# Recognizing a Helical, Acid-Rich Surface: A Minibinder Against a DUF2247 Family Protein

The target is a DUF2247 family protein from the bacterium *Harryflintia acetispora*; the chain shown may be one domain of it.

Target sequence: MKNSLDILVPYKYVASNILLTWPDIKFGIDNKYLCSDDAITHAVEEMEKKHEYNADLEELAMLFKGEEIEPYLSRLASSTSQDANETEKRWLYLLLKWIYDNKFRLYTAPLEMIEIVYADFDYPEAISNLIRYMPSDGANIGENVLFENWKLYLNTNRKLYLPL

The site combines helical residues (I40, V44, M47, E48, E58, E59, A61 and M62) with loop residues (K50 to N54, L63 to K65, and E67). Greasy side chains, notably M47, M62 and F64, lie among acidic ones, so the surface offers both nonpolar contact and negative charge.

The starting binder is an 85-residue minibinder with a serine-rich N-terminal loop followed by two helices that face the target.

Starting binder sequence: SSSSSSSSSSSYSAPMRIFLRLLAELKEKEDEEEESDESEEKRKEKRAELRKLFRELLRVAREGGENAEEKMEEVVEKAEAVVKS

Predicted starting complex, target first:
Amino acid sequence: MKNSLDILVPYKYVASNILLTWPDIKFGIDNKYLCSDDAITHAVEEMEKKHEYNADLEELAMLFKGEEIEPYLSRLASSTSQDANETEKRWLYLLLKWIYDNKFRLYTAPLEMIEIVYADFDYPEAISNLIRYMPSDGANIGENVLFENWKLYLNTNRKLYLPL
Amino acid sequence: SSSSSSSSSSSYSAPMRIFLRLLAELKEKEDEEEESDESEEKRKEKRAELRKLFRELLRVAREGGENAEEKMEEVVEKAEAVVKS
Repeated sequence: MKNSLDILVPYKYVASNILLTWPDIKFGIDNKYLCSDDAITHAVEEMEKKHEYNADLEELAMLFKGEEIEPYLSRLASSTSQDANETEKRWLYLLLKWIYDNKFRLYTAPLEMIEIVYADFDYPEAISNLIRYMPSDGANIGENVLFENWKLYLNTNRKLYLPL
Repeated sequence: SSSSSSSSSSSYSAPMRIFLRLLAELKEKEDEEEESDESEEKRKEKRAELRKLFRELLRVAREGGENAEEKMEEVVEKAEAVVKS
């Protein structure tokens, strides 16, 4: 399981921070970062935007809270040409952004949370420079650098996932 | 932008978008309701009726024809009555 922190991210937060795809929704639900009902909410939003009929989308959109979302979700995800590695990168960004945006309101140890996410995602090189257990020159200088690296990571990845 | 980009695919009509908003309204009302045996039975009846109307709406939209929009508007009116009942 990839959610050691039991982080549940609000659908609206996720939808406002990346251009969501069906693989993103399925990954979030499979790993318990999202609720099953979020697939239903996303289906309704997609129908409001889209100009083409899609049977799986239509069936998913008419479901109510707690109703079974498969096989519609899986078929929608598999028909989207986004590979699993890309989906993992997008969720890594979402989780680190979520923690950053909430680090003083909800969380007492944000750097420790990053370390746990790092392990959950199988030690991605992209965030290795956010990890506290590098050799230290001094605690104060090390933490300030880690927070600056965190901010830089988020700014860089924001440009990749949002339309400009 | 020009209308040429909007013509790249057929679109859901205004009745469809209104139906989806009615569906969302019912979902919100259900989230706010107290649970009881009577309210659960009524919820199941409303859900079933809305699904039937949704499938009818989709069928009319796909078939088209000279009175398709009027028929879709009639379905939406029925859906509104279900949600507000």

In the starting model, binder Y12, in the loop, contacts target M47 and Y53 and hydrogen-bonds to the backbone of E52. On helix 1, L20 meets M47, while L23, L26, K27 and E30 gather around F64. K27 also hydrogen-bonds to the backbone of A61 and L63. On helix 2, F54 covers M47, E58 and M62, L58 lies against E58, and four arginines form salt bridges: R47 and R51 with E67, R55 with E59, and R62 with E58.

All structures and effects here are computed: each outcome rests on how a structure prediction model rates the interface, and no experiment has confirmed any of them. Each variant is compared with the template, the best design so far, and replaces it only if predicted to bind better.

## Y12S and L20K

The variant carrying Y12S and L20K is predicted to be strongly destabilizing for binding, so the template stays. In the template, Y12 reaches M47, Y53 and the backbone of E52; S12 holds no lasting contact. L20 covers M47, whereas K20 only grazes E48. A likely reason is the loss of nonpolar surface over M47, though the two replacements cannot be separated.

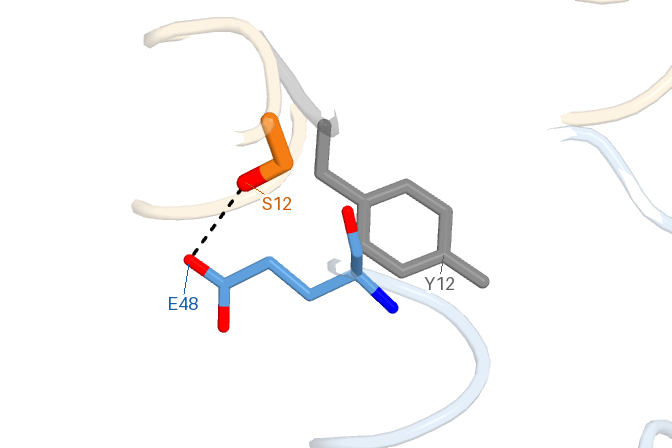
Y12S in close-up, with the old side chain gray, the new one orange and target residue E48 blue; the old binder is laid onto the new pose. Here and below, any dashes link polar atoms that lie close in one sampled model; the text follows the consensus of the predictions, so the two can differ.

## L20R, E30L and R47W

Shown here is the binder carrying L20R, E30L and R47W, which is predicted to underperform the template by a wide margin; it is set aside. L20 touches M47, E30 touches F64, and R47 pairs with E67 while lying on F64. The variant's placement is too uncertain for its new contacts to be read. Losing the positive charge opposite E67 may contribute, but the blame cannot be divided among three replacements.

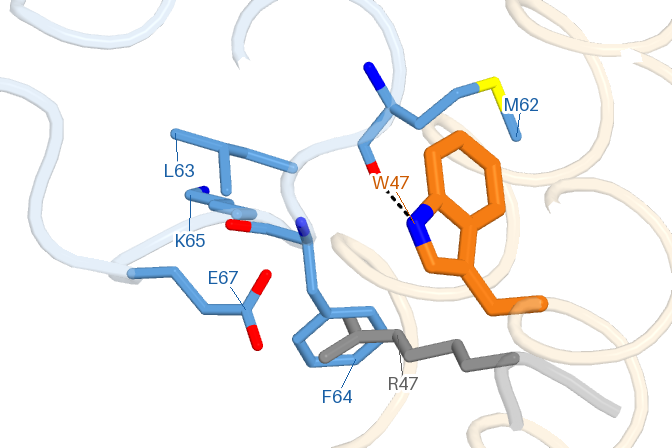
R47W beside target residues M62, L63, F64, K65 and E67.

## A24V and A61M

What A24V and A61M do to binding is, by prediction, strengthen it, and both enter the template. V24, on helix 1, now lightly touches V44, where A24 had no lasting contact. On helix 2, A61 brushes Y53, and M61 makes no steady contact in its place. Elsewhere, Y12 gains a hydrogen bond to the backbone of M47 and contact with E48. The larger nonpolar side chain at position 24 plausibly suits V44, but these modest contacts do not fully explain the gain.

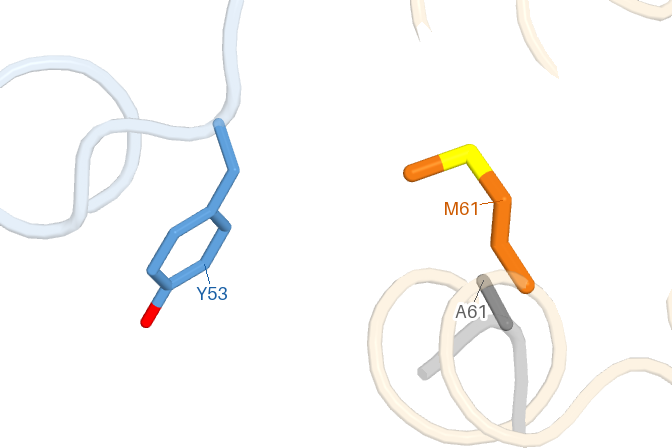
A61M beside target residue Y53.

## L20K and E30K

L20K and E30K are evaluated together for their effect on binding, and the predicted call is strongly unfavorable; the template is unchanged. L20 lies against M47 and E48, and E30 lightly touches F64. The variant has no dependable pose, so what the lysines do is unknown. One plausible cost is placing a charged side chain where leucine had covered M47.

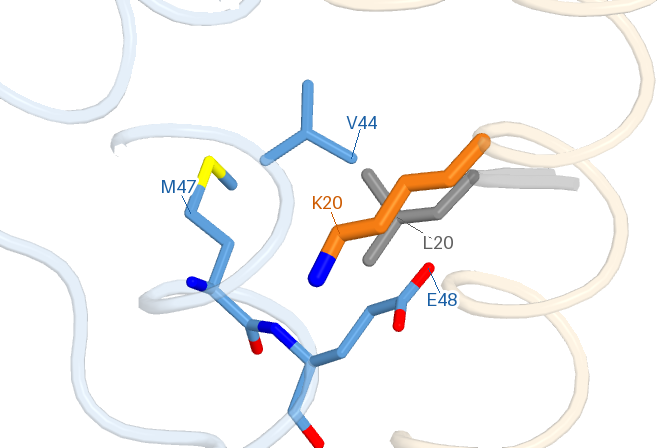
L20K beside target residues V44, M47 and E48.

## K27Y and D31E

With K27Y and D31E on helix 1, predicted affinity is much decreased relative to the template, which is kept. K27 hydrogen-bonds to the backbone of L63 and lies along F64. Y27 keeps F64, adds K65, and contacts and hydrogen-bonds to D37, but loses the L63 bond. E31 rests on K65 yet sits near D37, a like charge. Hydrogen bonds from Y12 to M47 and from R51 to M62 also vanish. The new contacts evidently do not compensate, perhaps because lysine's positive charge is missing from an acidic surface.

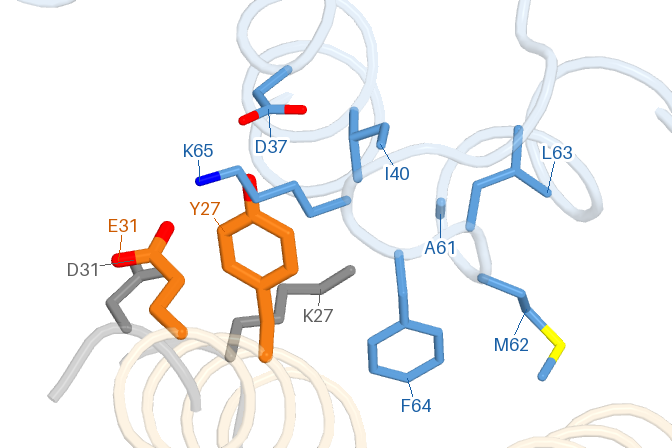
K27Y and D31E beside target residues D37, I40, A61, M62, L63, F64 and K65.

## S10D and Y12W

Swapped into the template, the S10D and Y12W changes are predicted not to alter binding appreciably, and they are not carried forward. Both lie in the N-terminal loop. S10 grazes K50, and D10 makes no steady contact. Y12 contacts M47 and E48 and bonds to the backbone of M47, whereas W12 holds on to nothing. Aromatic character alone evidently does not preserve the tyrosine's contacts, yet their loss carries little predicted cost here.

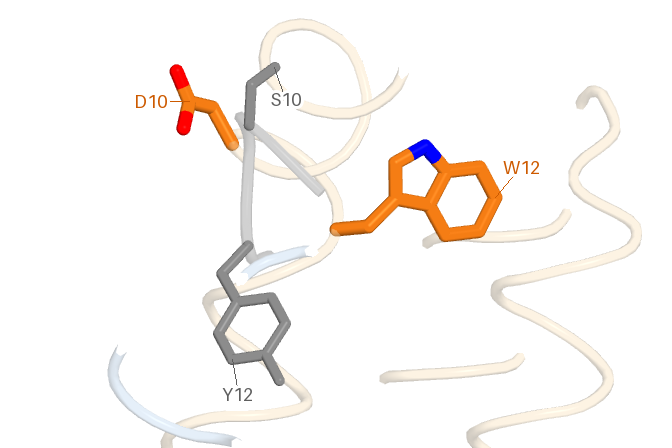
Y12W and S10D, with the old binder laid onto the new pose; no target residue is close enough to be drawn.

## S6Y and R17A

The variant with S6Y and R17A is predicted to be neutral for binding, and the template stands. S6 lies in the loop and R17 on helix 1. Neither touches the target steadily before or after replacement, which fits the flat result: a change of size or charge has little to act on where there is no partner.

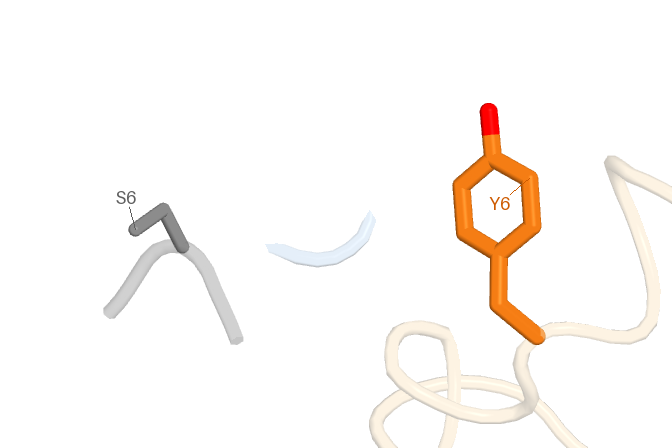
S6Y, with the old binder laid onto the new pose; no target residue is close enough to be drawn.

## Y12E and K27M

The binder carrying Y12E and K27M is predicted to fall far below the template, so neither replacement is kept. E12 merely skims E48 in place of tyrosine's contacts with M47 and E48. M27 turns to I40, giving up F64 and the hydrogen bond to the backbone of L63. L23 also leaves F64, and R51 loses its bond to the backbone of M62. Methionine is nonpolar and cannot replace lysine's charge, a probable part of the loss.

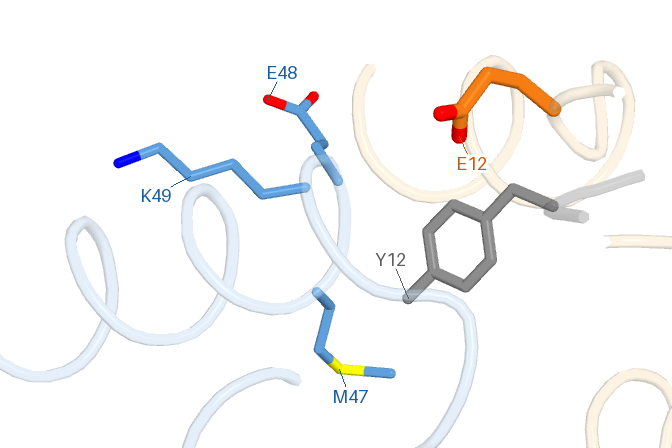
Y12E beside target residues M47, E48 and K49.

## S10A, L20R and R55P

What S10A, L20R and R55P do to binding is, by prediction, weaken it severely; the template remains. S10 barely reaches K50, L20 covers M47 and E48, and R55, on helix 2, pairs with E59 and touches M62. No reliable placement emerges for the variant. Proline is poorly tolerated within helices, so R55P may disturb helix 2 as well as remove a charge, but the replacements are not tested apart.

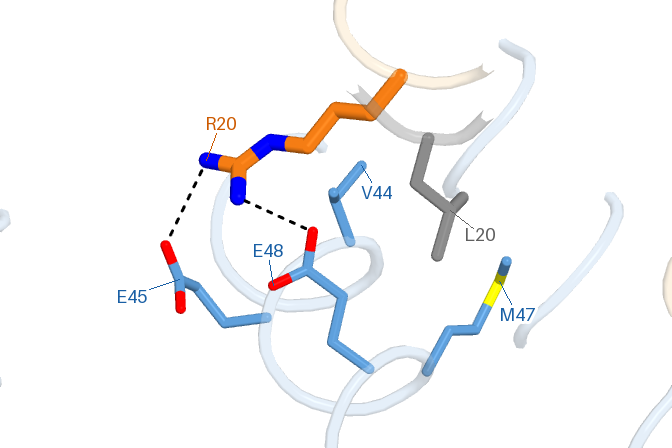
L20R beside target residues V44, E45, M47 and E48.

## Y12E and R51S

Y12E and R51S are evaluated together, and the predicted call is neutral; the template is retained. E12 again only skims E48. R51 contacts M62 and F64, bonds to the backbone of M62 and pairs with E67, while S51 just brushes M62. R55 also leaves M62. In partial exchange, L23 gains M62 and F54 gains E58, which may offset the losses. The result suggests that neither Y12 nor the R51 salt bridge is indispensable.

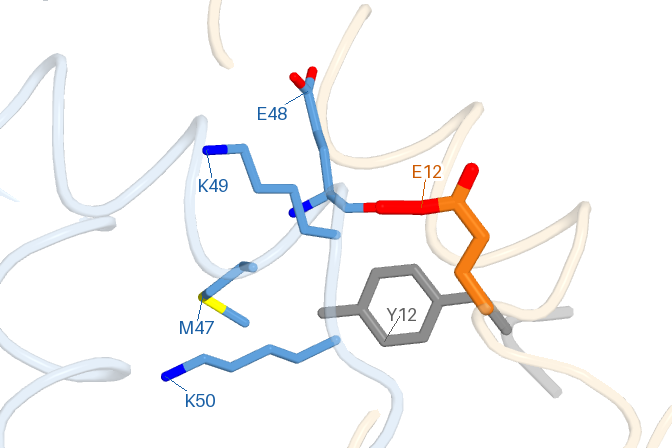
Y12E beside target residues M47, E48, K49 and K50.

## E30K, R55S and L58F

With E30K, R55S and L58F, predicted affinity is greatly decreased relative to the template, which is kept. E30 lightly touches F64, R55 pairs with E59 and contacts M62, and L58 lies against E58. The model offers no trustworthy pose for the variant. Serine cannot supply the charge that arginine offers E59, which may explain part of the fall.

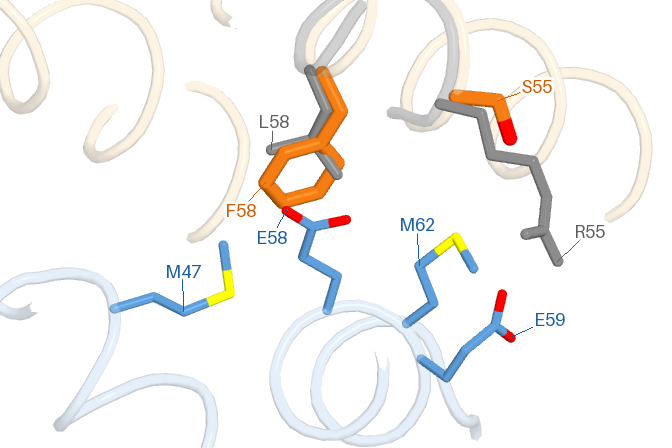
L58F and R55S beside target residues M47, E58, E59 and M62.

## L23F, L50Y and R51Y

Swapped into the template, the L23F, L50Y and R51Y changes are predicted to impair binding, though less drastically than many others; they are dropped. F23 extends from F64 to I40, V44 and L63, and Y50 settles on F64, which L50 only grazed. Y51 keeps M62 but loses F64, the M62 backbone bond and the E67 salt bridge. K27 loses both F64 and its L63 bond, and R47 loses E67. Added aromatic contact apparently does not repay the lost polar and charged contacts.

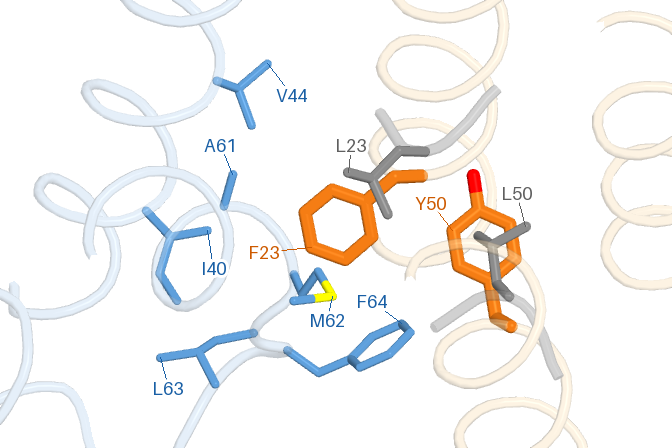
L23F and L50Y beside target residues I40, V44, A61, M62, L63 and F64.

## S6T, L20K and L26K

The variant carrying S6T, L20K and L26K is predicted to be strongly destabilizing for binding, and the template persists. S6 has no steady contact, L20 covers M47 and E48, and L26 covers F64. The new arrangement cannot be placed with confidence. Two lysines replace leucines that face nonpolar side chains, a likely source of the loss.

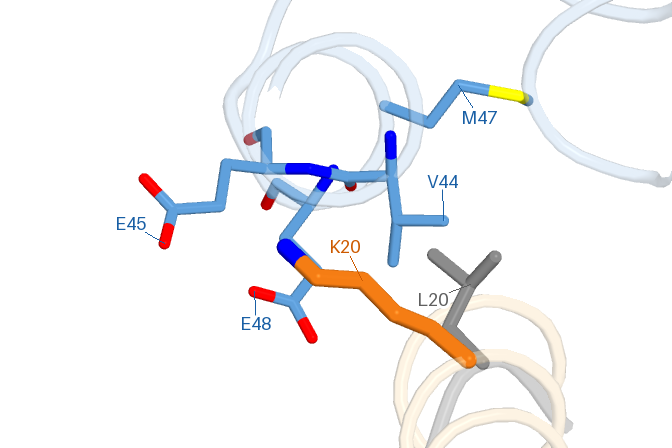
L20K, with the variant laid onto the earlier design's pose, beside target residues V44, E45, M47 and E48.

## R17N, R51K and F54M

Shown here is the binder carrying R17N, R51K and F54M, which is predicted to outperform the template; all three replacements are carried forward. N17 lightly touches M47 and E48, where R17 had no lasting contact. K51 keeps M62, F64 and the E67 salt bridge, losing only the backbone bond to M62. M54 retains M47 and M62. Y12 exchanges its M47 backbone bond and E48 contact for a hydrogen bond to E58, and M16 gains M47. Conserved charge at 51 and nonpolar character at 54 plausibly let the interface survive the swaps, but the source of the gain is not isolated.

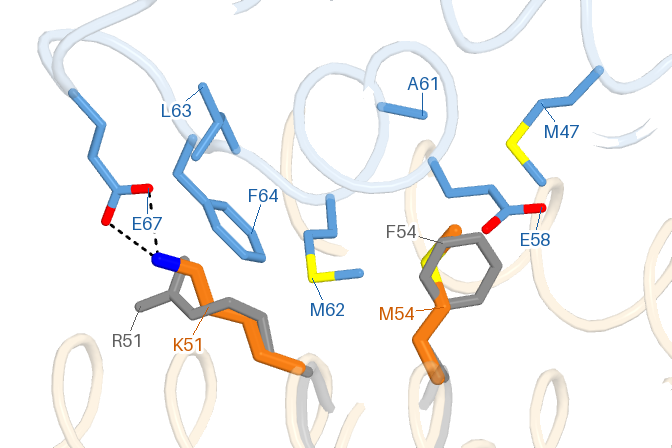
R51K and F54M beside target residues M47, E58, A61, M62, L63, F64 and E67.

## M16L and R47I

What M16L and R47I do to binding is, by prediction, weaken it, so the template is unchanged. L16 keeps M47 and adds Y53. I47 keeps F64 but cannot form the salt bridge with E67. Y12 loses M47, Y53 and its hydrogen bond to E58. The missing charge at position 47 is a reasonable suspect, though the loss of Y12's contacts may matter too.

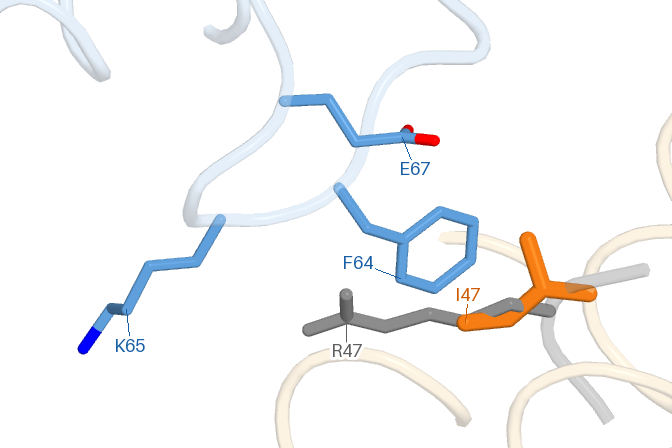
R47I beside target residues F64, K65 and E67.

## The final design

The best design overall is the template carrying A24V, A61M, R17N, R51K and F54M. It is predicted to bind far better than the starting binder, with a confidently modelled interface.

Final binder sequence: SSSSSSSSSSSYSAPMNIFLRLLVELKEKEDEEEESDESEEKRKEKRAELKKLMRELLRVMREGGENAEEKMEEVVEKAEAVVKS

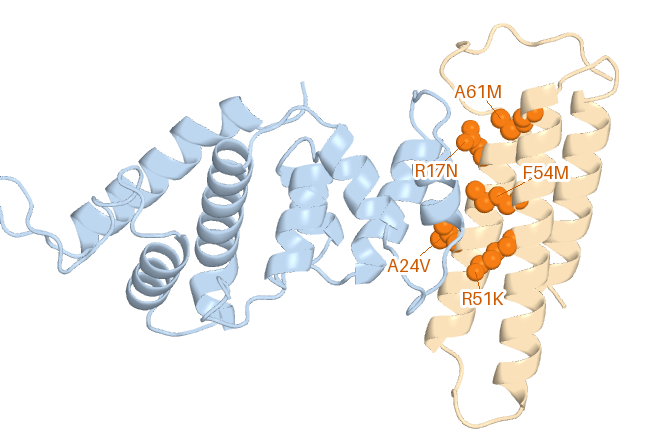
The whole final complex, with the target pale blue, the binder pale orange and the side chains that differ from the start as orange spheres.

## What this target wants from a binder

The predictions favor a nonpolar stripe on helix 1. L20 covers V44 and M47, while L23 and L26 cover F64. Every variant with lysine or arginine at position 20 fares far worse, always alongside other replacements, so the warning is consistent but not isolated. Keeping L26 nonpolar is also prudent, on thinner evidence.

They also favor positive charge facing the target's acids. K27 sits beside F64 and bonds to the backbone of A61 and L63; both tyrosine and methionine there accompany large losses. On helix 2, R47 pairs with E67 and R55 with E59, and every variant that removes either is predicted to be worse, though never by that change alone. Position 51 is more forgiving: lysine appears in an improved set and serine in a neutral one, while tyrosine appears in a weaker one.

Position 54 wants a nonpolar side chain over M47 and M62, and methionine serves in the improved set. Y12 makes useful-looking contacts, but tryptophan and glutamate there can each be neutral, so it seems secondary. Loop positions 6 and 10 offer little leverage.

What to avoid, then, is charge in the leucine stripe, loss of the basic residues at 27, 47 and 55, and proline within helix 2. Added aromatic bulk is no safe substitute for a salt bridge. These remain computed preferences, drawn mostly from combined replacements; testing each one singly would show which truly matter.